Redesigning an antibody against calmodulin

The target is calmodulin from Anaeramoeba flamelloides, possibly a single domain of it: MSTGPTDEELKKAFDLIDTDGNGTLDETEIKKLFAQFGQELTDEEYKQMMSEVDTDGNGVIDFDEFKRMFRD

The starting binder is an antibody Fv: VH: EVQLQQSGTVLARPGASVKMSCKASGYTLRHYATHWVKQRPGQGLEWIGTILPLFSYTSYNQKFKGKAKLTAVTSASTAYMEVSSLTNEDSAVYYCTRQYILEPNGLDYWGQGTSVTVSS VL: DVLMTQTPLSLPVSLGDQASISCRSSQSLVNSDGINPLEWYLQKPGQSPKLLIYKASNRDSGVPDRFSGSGSGTDFTLKISRVEAEDLGVYYCFQSLRLHTFGGGTKLEIK

The site is a hydrophobic, largely helical surface that includes Phe34, Phe37, Met49, Met69 and Phe70, bordered by a loop from Gly38 to Leu41. Binder residues are marked heavy or light and numbered sequentially along each chain; unmarked residues are the target's. All structures and outcomes here are computed, not measured. Each trial modifies the incumbent, the best design so far.

Trial 1. Heavy Thr28 in CDR-H1 grazes Ser2, and heavy Leu54 in CDR-H2 rests against Met69 and Phe70. Does heavy Thr28→Ile/Leu54→Ile weaken or strengthen binding? Prediction: It strengthens binding, and both swaps carry forward. Heavy Ile28 lies against Ser2 and Thr3, heavy Ile54 keeps the old partners, and heavy Gln99 reaches Phe37. Added nonpolar contact may help, though neither swap can be credited alone.

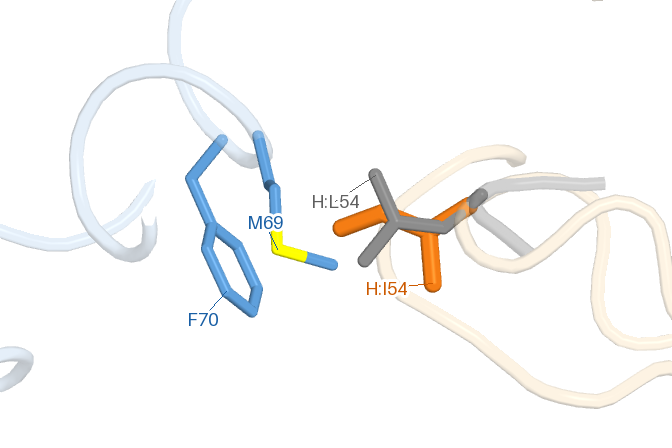
Heavy Leu54→Ile beside Met69 and Phe70, with the old side chain gray, the new one orange and target residues blue. Each close-up shows one of several predicted models, with close polar atoms joined by dashes; the text goes by what most predictions agree on, which may be fewer bonds.

Trial 2. Heavy Leu102 in CDR-H3 nestles among Pro5, Ala13, Phe66 and Phe70, while light Arg98 in CDR-L3 forms a salt bridge with Glu40. Would skipping heavy Leu102→Arg/light Arg98→Ala mean missing a better binder? Prediction: No, binding declines sharply. The binder shifts, heavy Arg102 turns to Leu16, and the salt bridge disappears. A charge probably suits that greasy pocket poorly, but either swap could contribute.

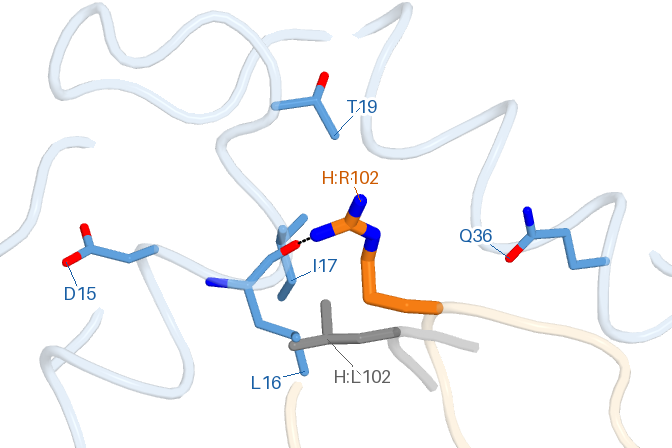
Heavy Leu102→Arg near Leu16 and Gln36, with the old binder laid onto the new pose.

Trial 3. Heavy Phe55 contacts Phe34, Met49 and Met69, and heavy Pro104 contacts Gln36 and Phe37. With heavy Phe55→Thr/Pro104→Thr, would the complex be more or less stable? Prediction: Much less stable. No reliable binding arrangement emerges. Losing both an aromatic anchor and a loop-stiffening proline is a plausible cause.

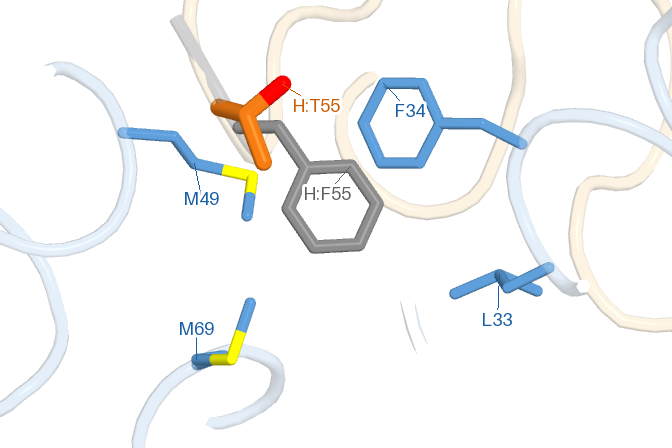
Heavy Phe55→Thr near Phe34, Met49 and Met69, with the variant laid onto the earlier pose.

Trial 4. Light Pro37 in CDR-L1 makes no lasting target contact. Does light Pro37→Ala leave binding unchanged? Prediction: Yes, essentially, so the incumbent stays. Heavy Thr50 gains a hydrogen bond to Gln39, but the alanine also stays clear of the target, which probably explains the tolerance.

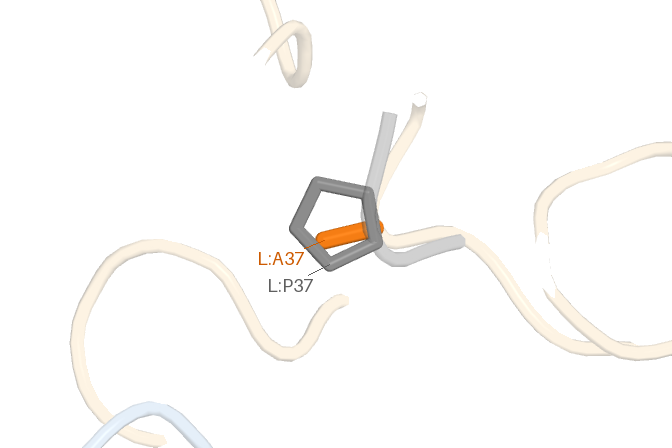
Light Pro37→Ala, with no target residue close enough to draw.

Trial 5. Light Leu99 shares a backbone hydrogen bond with Gly38. How does light Leu99→Thr fare against the incumbent? Prediction: It fares worse. That bond survives, but light Arg98 loses Glu40 and light His100 loses its bond to Gln39. Leucine may help position its neighbors.

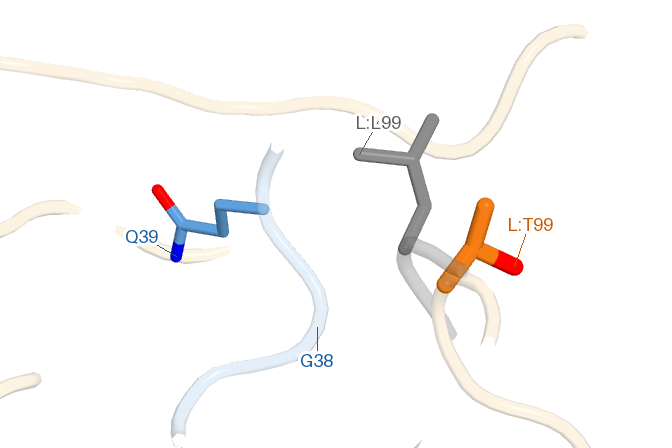
Light Leu99→Thr beside Gly38 and Gln39.

Trial 6. Heavy Arg30 hydrogen-bonds to the backbone of Met69 and Asp72. Does heavy Arg30→Ile strengthen the binder's hold? Prediction: No, the hold weakens. The isoleucine settles against Pro5, Leu10 and Phe70 as the binder shifts, and heavy His31 loses Phe70. Its side chain cannot donate hydrogen bonds, and the new packing apparently does not compensate.

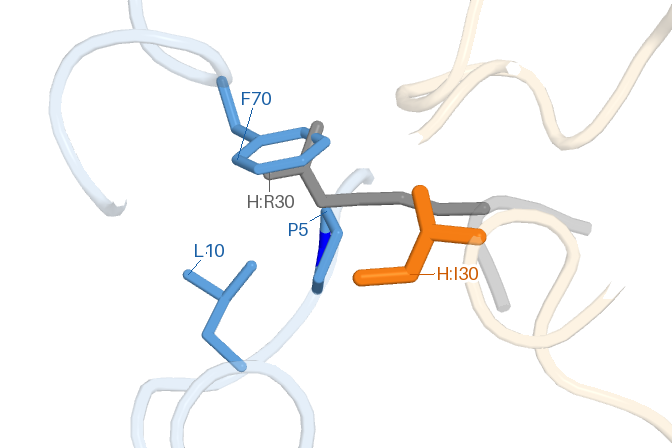
Heavy Arg30→Ile near Pro5, Leu10 and Phe70, with the old binder laid onto the new pose.

Trial 7. Heavy His31 leans on Phe70 and hydrogen-bonds to its backbone. Does heavy His31→Tyr weaken or strengthen binding? Prediction: It weakens binding. Tyrosine keeps both interactions and adds Gly4 and Pro5, while heavy Arg30 gains a salt bridge with Asp72. These contacts do not explain the decline.

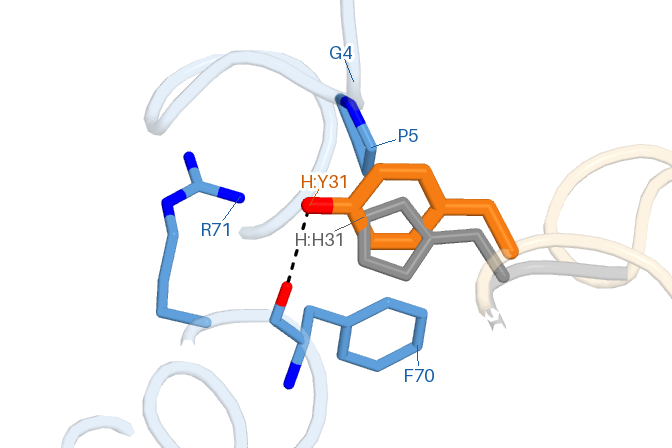
Heavy His31→Tyr beside Gly4, Pro5 and Phe70.

Trial 8. Heavy Pro104 touches Gln36 and Phe37, and light His100 hydrogen-bonds to Gln39 and the Phe37 backbone. Would passing over heavy Pro104→Val/light His100→Asn mean missing a better binder? Prediction: No, binding declines. The valine retains only Gln36, and the asparagine merely brushes its partners. Both loosen their contact with Phe37, a possible cause that cannot be pinned on either.

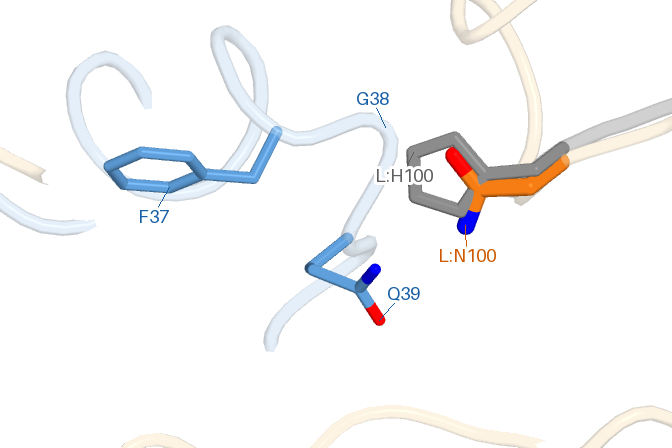
Light His100→Asn beside Phe37, Gly38 and Gln39.

Trial 9. Heavy Tyr57 in CDR-H2 spreads across Phe34, Gln39, Leu41 and Glu45. Would heavy Tyr57→Asn make the complex more or less stable? Prediction: Far less stable. Asparagine keeps Phe34 and hydrogen-bonds to Gln39 but misses Leu41 and Glu45, and heavy Ser56 loses its bond to Glu52. This patch seems to need the ring's breadth.

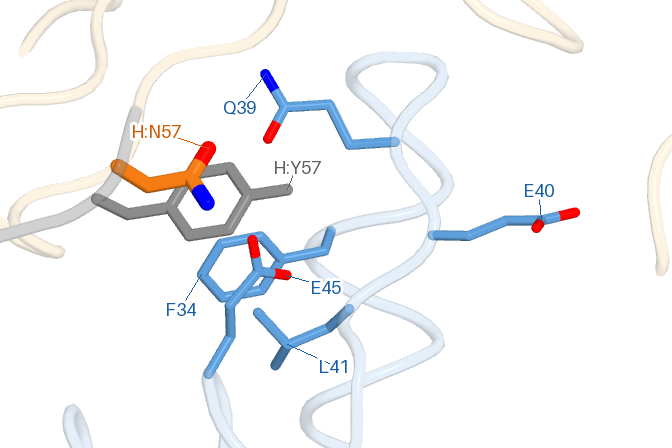
Heavy Tyr57→Asn near Phe34, Gln39, Leu41 and Glu45.

Trial 10. Light His100 has hydrogen bonds to Gln39 and the Phe37 backbone. Does light His100→Leu leave binding unchanged? Prediction: No, binding goes up, giving a new incumbent. Leucine gives up those bonds and rests on Gly38. Heavy Thr50 now bonds to Gln39, light Leu99 meets Glu40, and heavy Gly26 gains a backbone bond to Ser2. A nonpolar fit against the target loop may be worth more than the histidine's bonds.

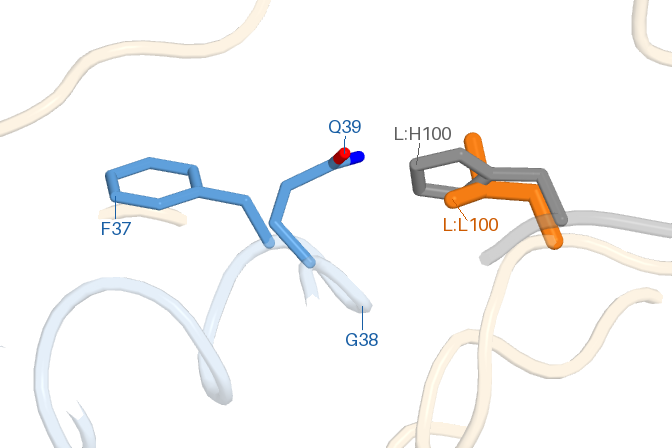
Light His100→Leu beside Phe37, Gly38 and Gln39.

Trial 11. Heavy Leu102 fills the pocket of Pro5, Ala13, Phe66 and Phe70, and light Arg98 pairs with Glu40. How does heavy Leu102→Phe/light Arg98→Met compare with the incumbent? Prediction: It fares much worse. The ring trades Pro5 for Ile17, uncharged methionine loses the salt bridge, and the next two light residues lose their packing on Glu40 and Gly38. A looser CDR-L3, an altered pocket fit or both may be responsible.

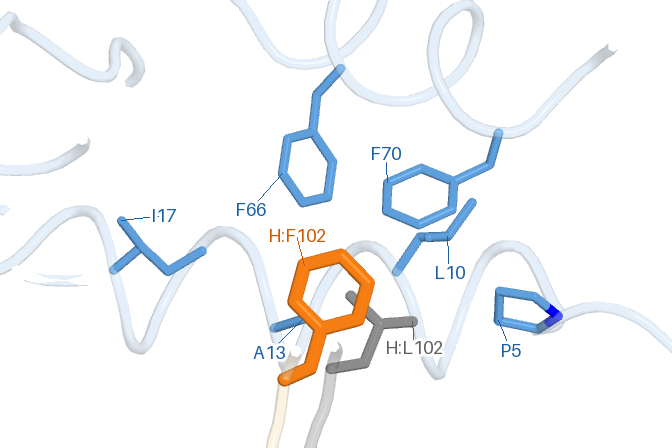
Heavy Leu102→Phe among Pro5, Ala13, Ile17, Phe66 and Phe70.

Trial 12. Heavy Tyr27 hydrogen-bonds to Ser2 through its backbone. Does heavy Tyr27→Asp tighten the hold on the target? Prediction: No, it loosens. Both the aspartate and heavy Gly26 lose Ser2. The ring may support the shape of CDR-H1 that presents these backbone groups.

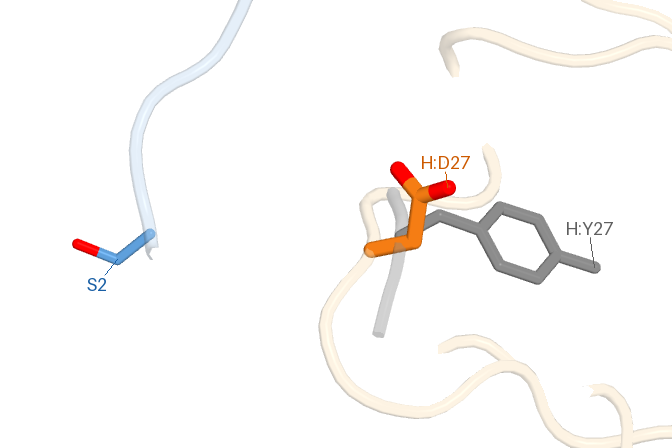
Heavy Tyr27→Asp near Ser2.

Trial 13. Heavy Ile28 lies along Ser2 and Thr3, and heavy Leu102 sits among Pro5, Ala13, Phe66 and Phe70. Does heavy Ile28→Val/Leu102→Phe weaken or strengthen binding? Prediction: It weakens binding. Valine keeps the same partners. Phenylalanine gains Ile17 and Leu33 but again loses Pro5, and heavy Pro104 leaves Phe37. The ring may be too bulky, although it is not tested alone.

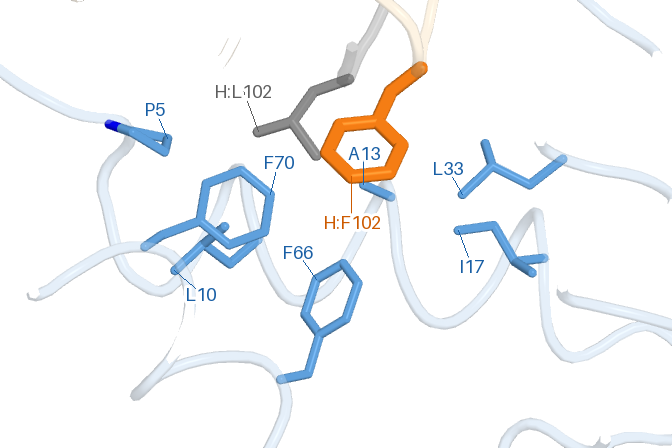
Heavy Leu102→Phe among Ala13, Ile17, Leu33, Phe66 and Phe70.

Trial 14. Heavy Gln99 rests on Phe37, while light Leu97 only skims Ala35 and Gly38. Would omitting heavy Gln99→Leu/light Leu97→Asn mean missing a better binder? Prediction: No, it binds about equally, and the incumbent remains. Heavy Leu99 keeps Phe37 and light Asn97 stays marginal, so the change in polarity seems to matter little.

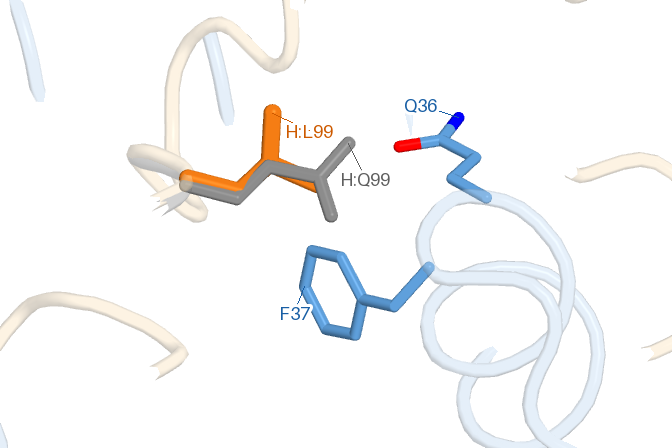
Heavy Gln99→Leu beside Gln36 and Phe37.

Trial 15. Heavy Ala33 in CDR-H1 has no consistent target contact, and heavy Ser56 in CDR-H2 hydrogen-bonds to Glu52. With heavy Ala33→Phe/Ser56→Tyr, is the complex more or less stable? Prediction: More stable, and this becomes the incumbent. Heavy Phe33 reaches Phe34, Phe37 and Gln39, while heavy Tyr56 covers Glu52 and Val53. Heavy Tyr57 replaces heavy Thr50 in bonding to Gln39 and also reaches Met49. The rings probably fill unused space, though their separate shares are unknown.

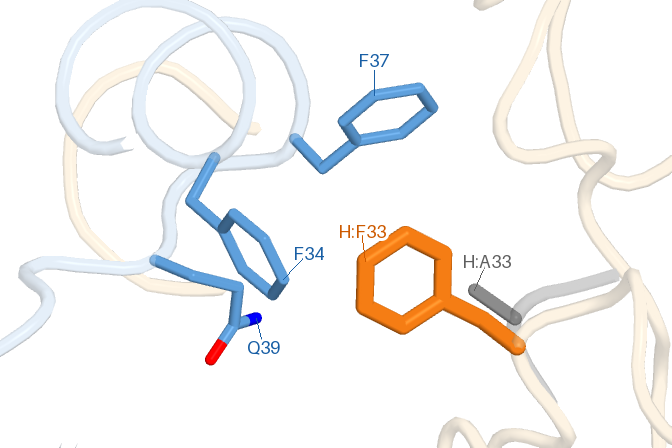
Heavy Ala33→Phe beside Phe34, Phe37 and Gln39.

Trial 16. Heavy Tyr27 now just grazes Ser2, and heavy Tyr100 in CDR-H3 brushes Pro5 and Phe37. Does heavy Tyr27→Pro/Tyr100→Arg leave binding unchanged? Prediction: No, it drops steeply. The proline makes no lasting contact, and the arginine only skims Phe37. Heavy Tyr57 loses Met49, heavy Ile101 loses Leu33, and heavy Leu102 loses Ala13. One or both tyrosines may brace the loops despite touching the target so little.

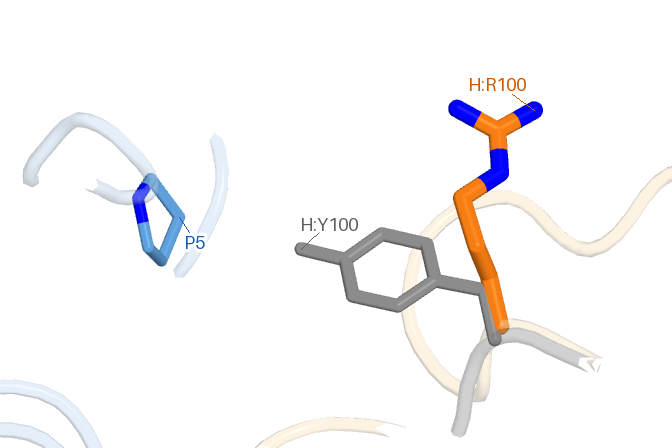
Heavy Tyr100→Arg near Pro5.

Trial 17. Heavy Tyr57 covers Phe34, Gln39, Leu41 and Met49 and hydrogen-bonds to Gln39, while heavy Leu102 contacts Pro5, Ala13 and Phe70. How does heavy Tyr57→Pro/Leu102→Arg fare against the incumbent? Prediction: It fares far worse. The model finds no dependable placement for the binder. Removing a broad ring while charging a pocket residue likely undermines both anchors.

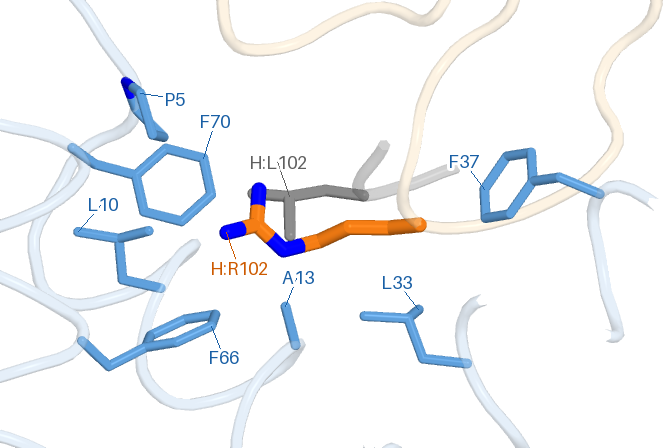
Heavy Leu102→Arg near Pro5, Ala13 and Phe70, with the variant laid onto the earlier pose.

The best design is that of trial 15, carrying heavy Thr28→Ile/Ala33→Phe/Leu54→Ile/Ser56→Tyr and light His100→Leu. It is predicted to bind far better than the start, with a confidently modelled interface. Its sequence is: VH: EVQLQQSGTVLARPGASVKMSCKASGYILRHYFTHWVKQRPGQGLEWIGTILPIFYYTSYNQKFKGKAKLTAVTSASTAYMEVSSLTNEDSAVYYCTRQYILEPNGLDYWGQGTSVTVSS VL: DVLMTQTPLSLPVSLGDQASISCRSSQSLVNSDGINPLEWYLQKPGQSPKLLIYKASNRDSGVPDRFSGSGSGTDFTLKISRVEAEDLGVYYCFQSLRLLTFGGGTKLEIK

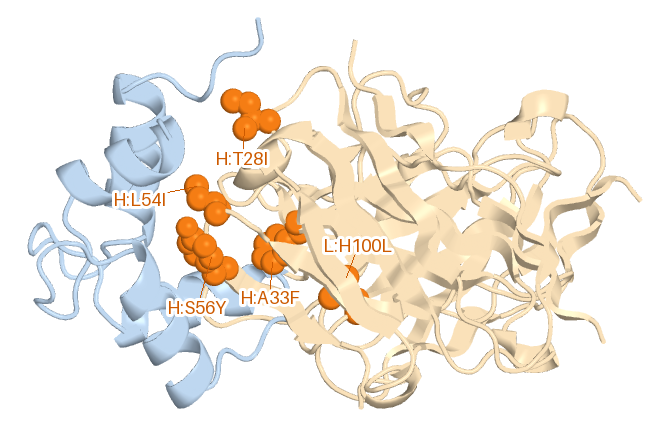
The final complex, with the target pale blue, the binder pale orange and side chains that differ from the start as orange spheres.

What does this target want from a binder? The predictions favor broad hydrophobic coverage by the heavy chain. Aromatic rings at heavy 33, 55 and 57 surround Phe34, and another at heavy 56 extends to Val53. Aliphatic side chains suit heavy 54, 101 and 102 around Phe70, and heavy 28 beside the target's N-terminus.

At the rim, the predictions favor keeping heavy Arg30 and His31 for their bonds to the Met69 and Phe70 backbone, heavy Pro104 against Phe37, and light Arg98 opposite Glu40. Leucine is preferred at light 99 and 100, although the latter makes no firm contact in the final model.

The predictions argue against shrinking heavy Tyr57 or replacing heavy Tyr27. On evidence from paired swaps only, they also disfavor arginine or phenylalanine at heavy 102 and the loss of heavy Phe55 or Tyr100. Extra contacts alone do not ensure better predicted binding, and a residue that hardly meets the target may still support those that do.